Side-chain preferences of a nanobody designed against an RsaL-like protein

The target is an RsaL-like helix-turn-helix domain-containing protein from Chromobacteriaceae, possibly a single domain of it: MKQTKLDPRVLRKQLGLNQTDFWGRIGITQSGGCRYESGRPMPKPVRAVLGVVYLGEKIEPYEDLREAA

The starting binder is a nanobody, numbered sequentially rather than by an antibody scheme: QVQLQESGGGLVQAGGSLRLSCAASGNTSNIATMGWYRQAPGKERELVASILKIGTAFYADSVKGRFTISRDNAKNTVYLQMNSLKPEDTAVYYCAALKYYSLGGEIYLSSENNYWGQGTQVTVSS

The two are predicted to dock like this:
Amino acid sequence: MKQTKLDPRVLRKQLGLNQTDFWGRIGITQSGGCRYESGRPMPKPVRAVLGVVYLGEKIEPYEDLREAA
Amino acid sequence: QVQLQESGGGLVQAGGSLRLSCAASGNTSNIATMGWYRQAPGKERELVASILKIGTAFYADSVKGRFTISRDNAKNTVYLQMNSLKPEDTAVYYCAALKYYSLGGEIYLSSENNYWGQGTQVTVSS
Repeated sequence: MKQTKLDPRVLRKQLGLNQTDFWGRIGITQSGGCRYESGRPMPKPVRAVLGVVYLGEKIEPYEDLREAA
Repeated sequence: QVQLQESGGGLVQAGGSLRLSCAASGNTSNIATMGWYRQAPGKERELVASILKIGTAFYADSVKGRFTISRDNAKNTVYLQMNSLKPEDTAVYYCAALKYYSLGGEIYLSSENNYWGQGTQVTVSS
């Protein structure tokens, strides 16, 4: 069966957070978050931060590029 | 597939305490969140507490200061310590887990990744 890309509304509701608290934890306004939940595509950096903050993921592509020195 | 097994429910006097446990079994990889919900007769199911894999916990206002959620990742078990119980806390308490999948650098998570236990009755008498 097909897997749906990260749906932030599902995650938020399962945690019991309103939009202000959920999105504010990663620096996004309530209105910005509302648009993502309504179908506005989330940029890759936003998806990566959600993965780190709420899922405990280590998102390598951006960290590896930023570590190049 | 994840199976969730609640335990610890029962009858308790107002002011008393109970500790609920929920053990996850089956395919327990990538469990992002676990939590407790409750449903009283005639009401909608509501969040009681939730906890991230990294340990951050969230609580409904009605239980803050009285209930504590904790998680043992090695045992894939979540606990709810309920203190200072009130008759209003009477409900069926459900354990929930939300899984996600990571493939090719993408994260996949939807309502199809929610798993629920069968529920355990908590009754608080006055």

The site on the target comprises an N-terminal loop (Gln3 to Asp7), a helical stretch (Val10 to Leu15) with the loop after it, Arg25, and a helix and loop spanning Arg47 to Glu57. The binder's CDR3 hydrogen-bonds to the backbone of the N-terminal loop and reaches both helical segments, while CDR1, CDR2 and nearby framework residues gather around target Leu15.

All structures and changes in binding described here come from computation, not measurement. Mutations are always in the binder, and each mutant is built on and compared with the working design, the best obtained up to that point.

With Leu98Val and Asn113Thr introduced, the predicted affinity of the binder for the target falls. In CDR3, Leu98 rests against target Leu11 and Gln14, whereas Asn113 has no consistent partner. The mutant cannot be placed reliably, but the shorter valine may fail to reach the helix.

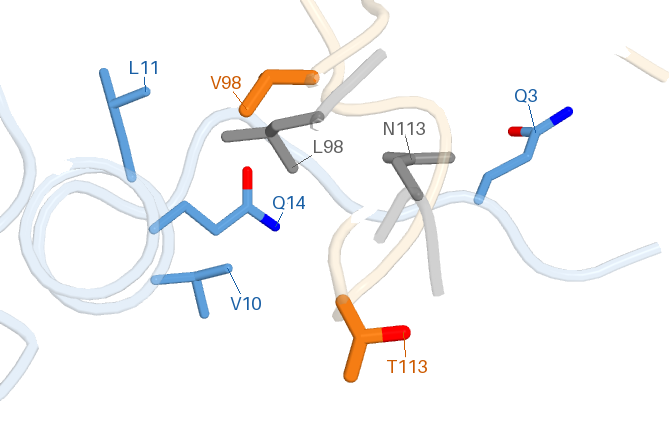
Leu98Val and Asn113Thr with target Gln3, Val10, Leu11 and Gln14; old side chains are gray, new ones orange and target residues blue. The close-ups each come from a single predicted structure, whose polar contacts are dashed; the discussion ignores those that don't recur across predictions.

For the binder carrying Thr33Ser, Tyr101Thr and Ser110Ala, modelled association is disfavored relative to the working design. Lacking threonine's methyl group, Ser33 in CDR1 only grazes target Leu15, and binder Ser50 also loses its packing there. In CDR3, Thr101 hydrogen-bonds to target Gln3 where tyrosine lay against it, and position 110 shifts from target Thr4 to Met1. Poorer burial of Leu15 may outweigh the new bond.

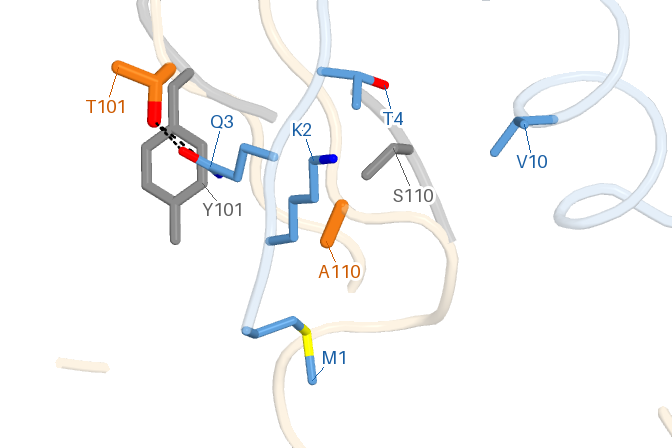
Ser110Ala and Tyr101Thr with the target's N-terminal residues and Val10.

For the Leu98Val and Ile107Thr mutant, predicted affinity drops sharply. Ile107 in CDR3 bonds backbone to backbone with target Leu6 and nestles against Leu6 and Leu55. No dependable structure emerges, although a small polar side chain plausibly suits these leucines poorly and adds to any cost of Val98.

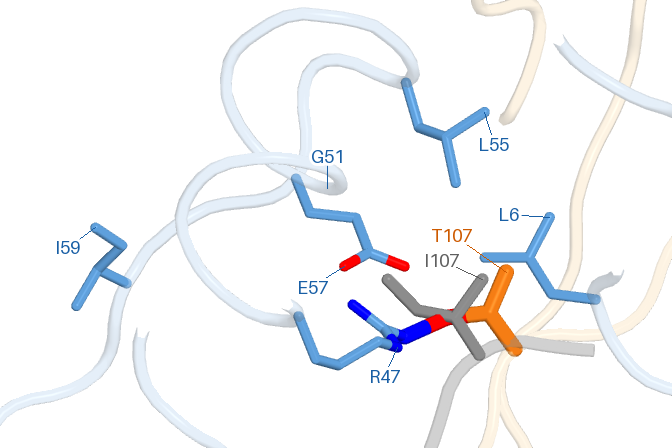
Ile107Thr with target residues including Leu6 and Leu55.

The Tyr108His and Leu109Lys mutations severely compromise computed affinity. Tyr108 lies along target Gln3, Thr4 and Lys5, while Leu109 makes backbone bonds with Thr4 and Asp7 and contacts Leu6, Val10 and Leu11. The mutant's placement is uncertain, but burying a lysine's charge among such aliphatic residues is likely to be costly.

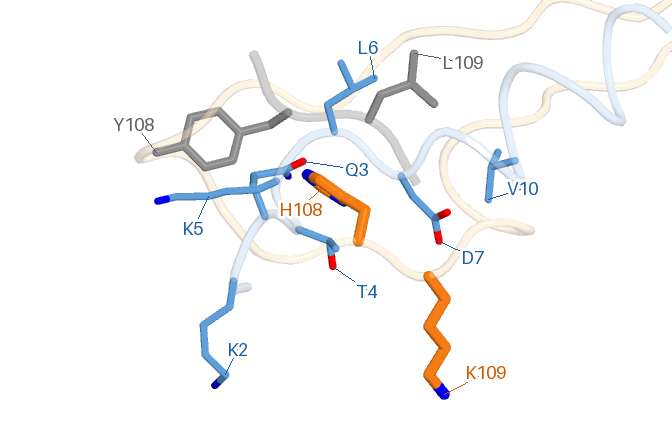
Leu109Lys and Tyr108His, overlaid on the earlier design's pose, with target Lys2 to Asp7 and Val10.

The Leu52Gly and Ser102Phe mutant is predicted to bind far more weakly and is dropped. Leu52 in CDR2 covers target Leu15 and Tyr54, and Ser102 in CDR3 just brushes Glu57. Without a trustworthy model the cause remains conjecture: glycine removes hydrophobic cover, and phenylalanine offers little to a carboxylate.

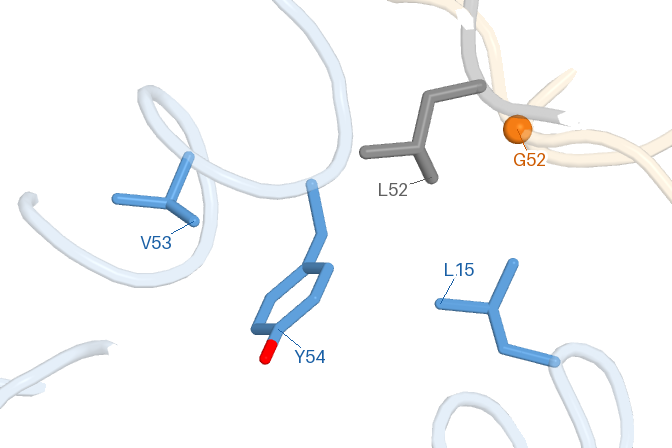
Leu52Gly with target Leu15, Val53 and Tyr54.

With Phe58Tyr, Tyr100Leu and Ile107Thr introduced, predicted affinity falls steeply, again with no reliable structure. Phe58 in CDR2 sits against target Leu15, Leu17 and Arg25. Tyr100 in CDR3 leans on target Leu55 and Glu57 and hydrogen-bonds to the latter, which a leucine side chain cannot do. Ile107Thr recurs in a large loss, but its share cannot be separated.

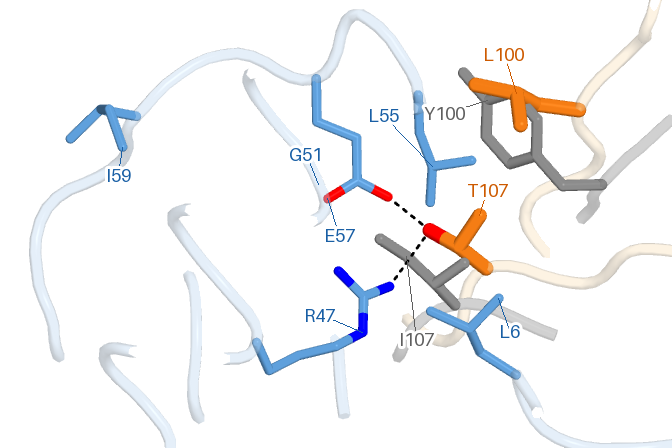
Ile107Thr and Tyr100Leu with target residues including Leu6, Leu55 and Glu57.

For the binder carrying Leu103Arg, Leu109Met and Ser110Gly, computed association is favored, and this mutant becomes the working design. Met109 preserves the backbone bonds and the contacts with target Leu6 and Leu11, exchanging Val10 for Leu55. Gly110 only skims the target where serine met Thr4, and binder Glu112 now hydrogen-bonds to that threonine's backbone and side chain. Position 103 has no stable partner before or after. A flexible nonpolar side chain and a more pliable backbone may together let CDR3 settle better.

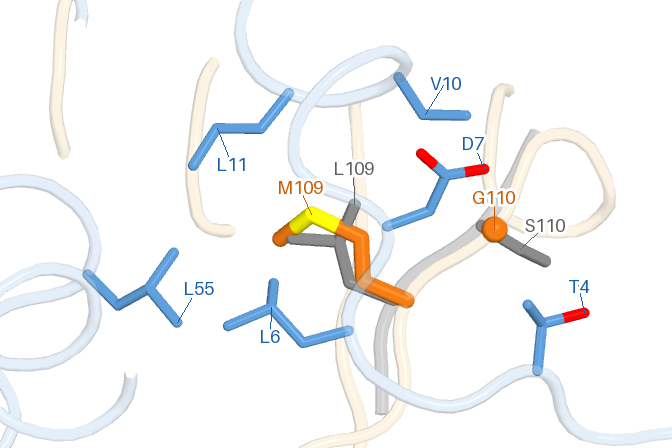
Leu109Met and Ser110Gly with target Thr4, Leu6, Asp7, Val10, Leu11 and Leu55.

For the Ser102Lys and Ser111Glu mutant, predicted affinity rises, and both mutations are carried forward. Each CDR3 serine made only glancing contact. Lys102 now lies against target Glu57 and forms a salt bridge with it, while Glu111 rests on target Val10. Charge complementarity is a plausible source of the gain, though the pair is tested together.

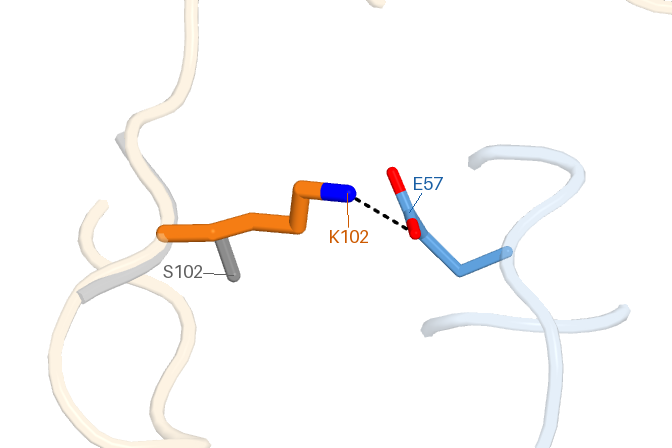
Ser102Lys with target Glu57.

The Phe58Leu and Tyr108Gln mutations greatly weaken modelled binding. Leu58 retains target Leu15 and Leu17 but loses Arg25, and Gln108 retains Gln3 and Thr4 but loses Lys5. Binder Leu47 and Ser50 also lose packing, and a new salt bridge from binder Lys53 to target Glu57 does not compensate. Broad aromatic rings may be better suited to lying against long, basic side chains.

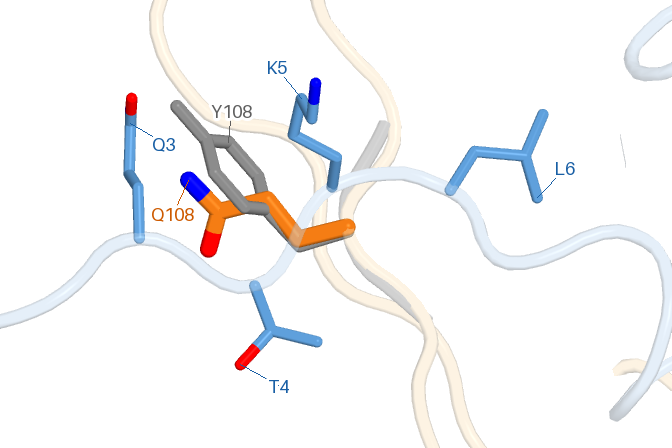
Tyr108Gln with target Gln3, Thr4, Lys5 and Leu6.

The Ala32Trp, Ala97Thr and Leu98Phe mutant is expected to bind much less well and is set aside. Trp32 in CDR1 presses on target Leu55 and Gly56, where alanine made little contact, and position 97 remains without a steady partner. Phe98 keeps target Gln14 but gives up Val10 and Leu11. Binder Tyr100 finds new partners but loses its bond to target Glu57, suggesting that the added bulk rearranges the interface.

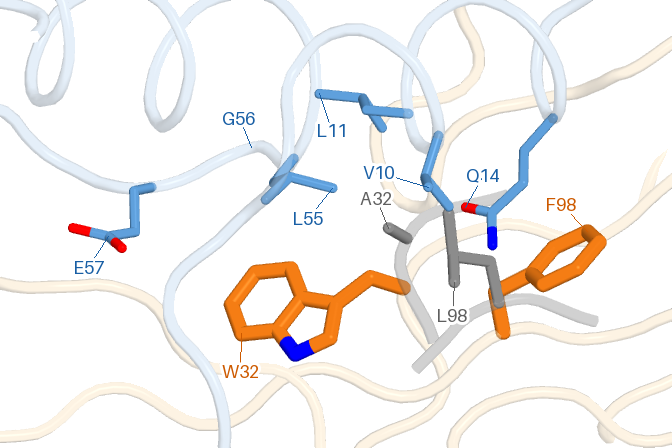
Leu98Phe and Ala32Trp with target Val10, Leu11, Gln14 and Leu55 to Glu57.

With Ser29Asp and Asn114Ile introduced, predicted affinity rises, giving a new working design. Position 29 in CDR1 has no consistent contact in either form. Asn114 in CDR3, which initially hydrogen-bonded to target Gln14, by now only grazes it and Val10, whereas isoleucine fits against both. Binder Arg103 gains a hydrogen bond to target Gln3 as Tyr101 leaves it, and framework Tyr37 loses its bonds to the target backbone. Better nonpolar cover of the helix may explain the net gain.

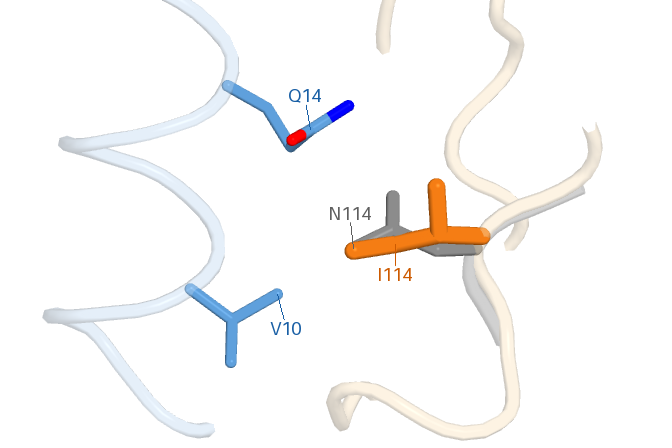
Asn114Ile with target Val10 and Gln14.

For the binder carrying Ala32Phe and Ser50Asn, predicted association is less favorable than for the working design. Phe32 reaches target Leu11, Leu15 and Leu55, far beyond alanine's light touch. In CDR2, however, Asn50 bonds to target Gln14, abandoning serine's packing and backbone bond at Leu15. Binder Thr33 and Leu47 also leave Leu15, and Leu52 leaves target Tyr54, so the larger residues seem to displace an existing fit.

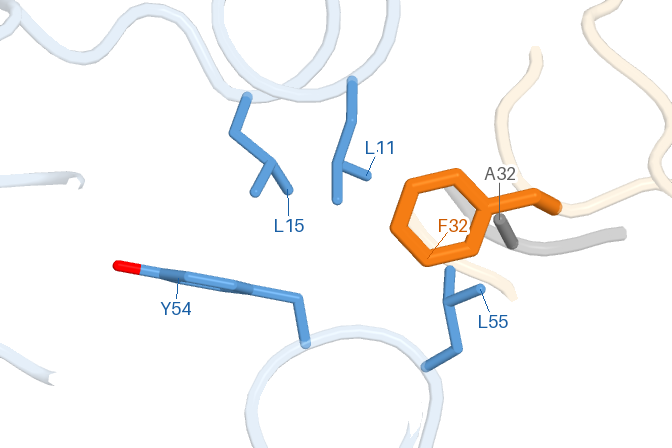
Ala32Phe with target Leu11, Leu15, Tyr54 and Leu55.

For the Lys53Val and Ile54Gln mutant, computed affinity stays about level, and the working design is retained. Valine loses the lysine's hydrogen bond to the backbone of target Leu55, while glutamine replaces faint contacts with a bond to the backbone of target Val53. These CDR2 changes may offset each other, or both may matter little.

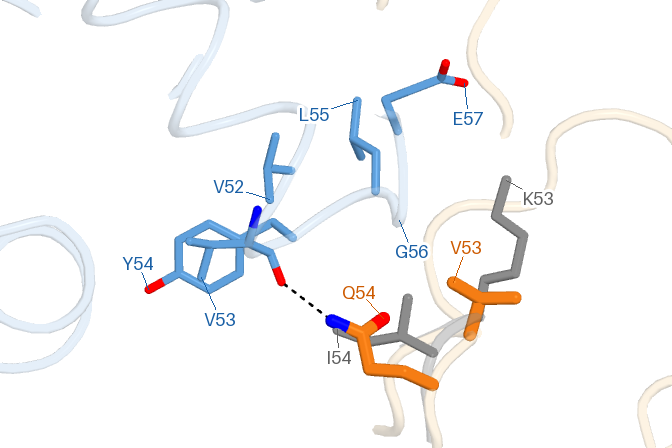
Ile54Gln and Lys53Val with target Val52 to Glu57.

The Leu52Ile, Leu98Arg and Ile107Leu mutations cut predicted affinity markedly. Ile52 keeps the leucine's partners. Arg98 hydrogen-bonds to target Gln14 but loses Leu11, and Leu107, though still on target Leu6, moves from Leu55 to Glu57. Binder Met109 also loses Leu55. Uncovering these leucines is a likely cost, suggesting that shape matters alongside hydrophobicity.

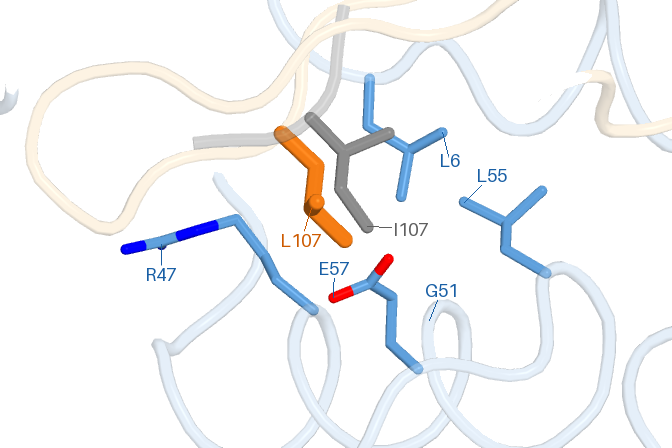
Ile107Leu with target residues including Leu6, Leu55 and Glu57.

The Lys53Ser and Glu111Ser mutant shows no clear predicted gain or loss and is not adopted. Ser53 forfeits the bond to the backbone of target Leu55, and Ser111 largely withdraws from target Val10. Both contacts appear dispensable, which points indirectly to Lys102 as the source of the earlier gain shared with Glu111.

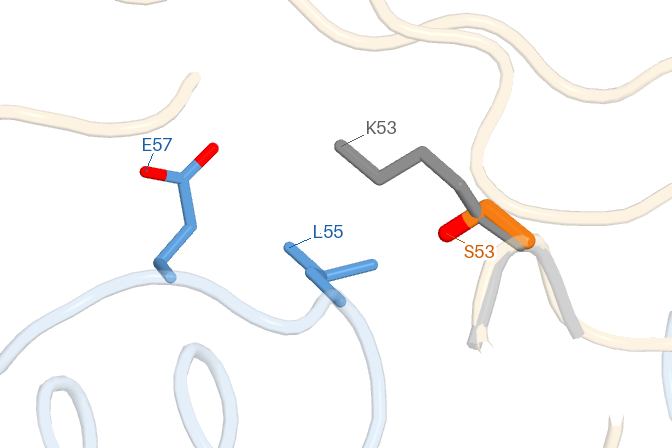
Lys53Ser with target Leu55 and Glu57.

With Leu52Phe, Tyr100Thr and Tyr108His introduced, modelled affinity falls substantially. Phe52 and His108 keep their predecessors' partners, so the contacts reveal little about their effects. Thr100 still meets target Leu55 but neither touches nor bonds to Glu57, probably because it is too short. Binder Ser50 and Leu98 also lose packing on target Leu15 and Val10, respectively.

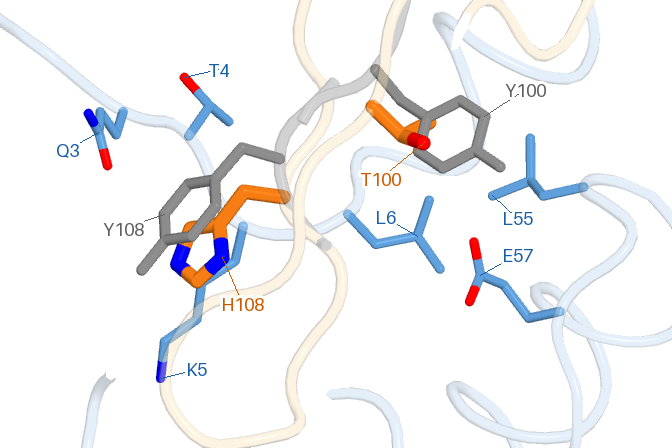
Tyr108His and Tyr100Thr with target Gln3 to Leu6, Leu55 and Glu57.

The best design overall carries Ser29Asp, Ser102Lys, Leu103Arg, Leu109Met, Ser110Gly, Ser111Glu and Asn114Ile. It has a confidently modelled interface and is predicted to bind far better than the starting nanobody: QVQLQESGGGLVQAGGSLRLSCAASGNTDNIATMGWYRQAPGKERELVASILKIGTAFYADSVKGRFTISRDNAKNTVYLQMNSLKPEDTAVYYCAALKYYKRGGEIYMGEENIYWGQGTQVTVSS

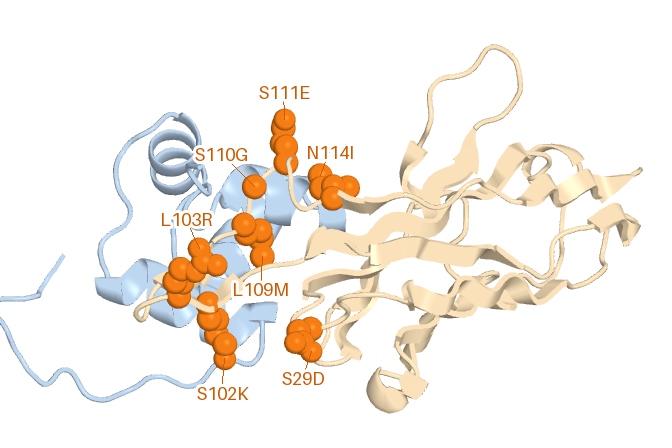
The final complex, with the target pale blue, the binder pale orange and side chains that differ from the start as orange spheres.

Because no mutation is tested alone, preferences at individual positions remain inferences. The predictions favor close nonpolar cover of target Leu6, Val10, Leu11 and Leu55, supplied by binder Leu98, Ile107, Met109 and Ile114, with positions 107 and 109 also bonding to the backbone of the target's N-terminal loop. Target Leu15 is best enclosed by binder Thr33, Leu47, Ser50, Leu52 and Phe58. Around these patches, the favored arrangement places binder Tyr108 along target Gln3 to Lys5, Tyr100 and the positive Lys102 at target Glu57, and the acidic Glu106 opposite target Arg47, although that last pairing is never varied.

Binder positions 53, 54 and 111 appear tolerant. The predictions argue against bulky residues at 32, polar or charged residues at 98, 107 and 109, resizing or reshaping the aliphatic side chains at 52, 98 and 107, and replacing the aromatic residues at 58, 100 and 108. Above all, they disfavor new polar contacts gained at the expense of covering the target's leucines.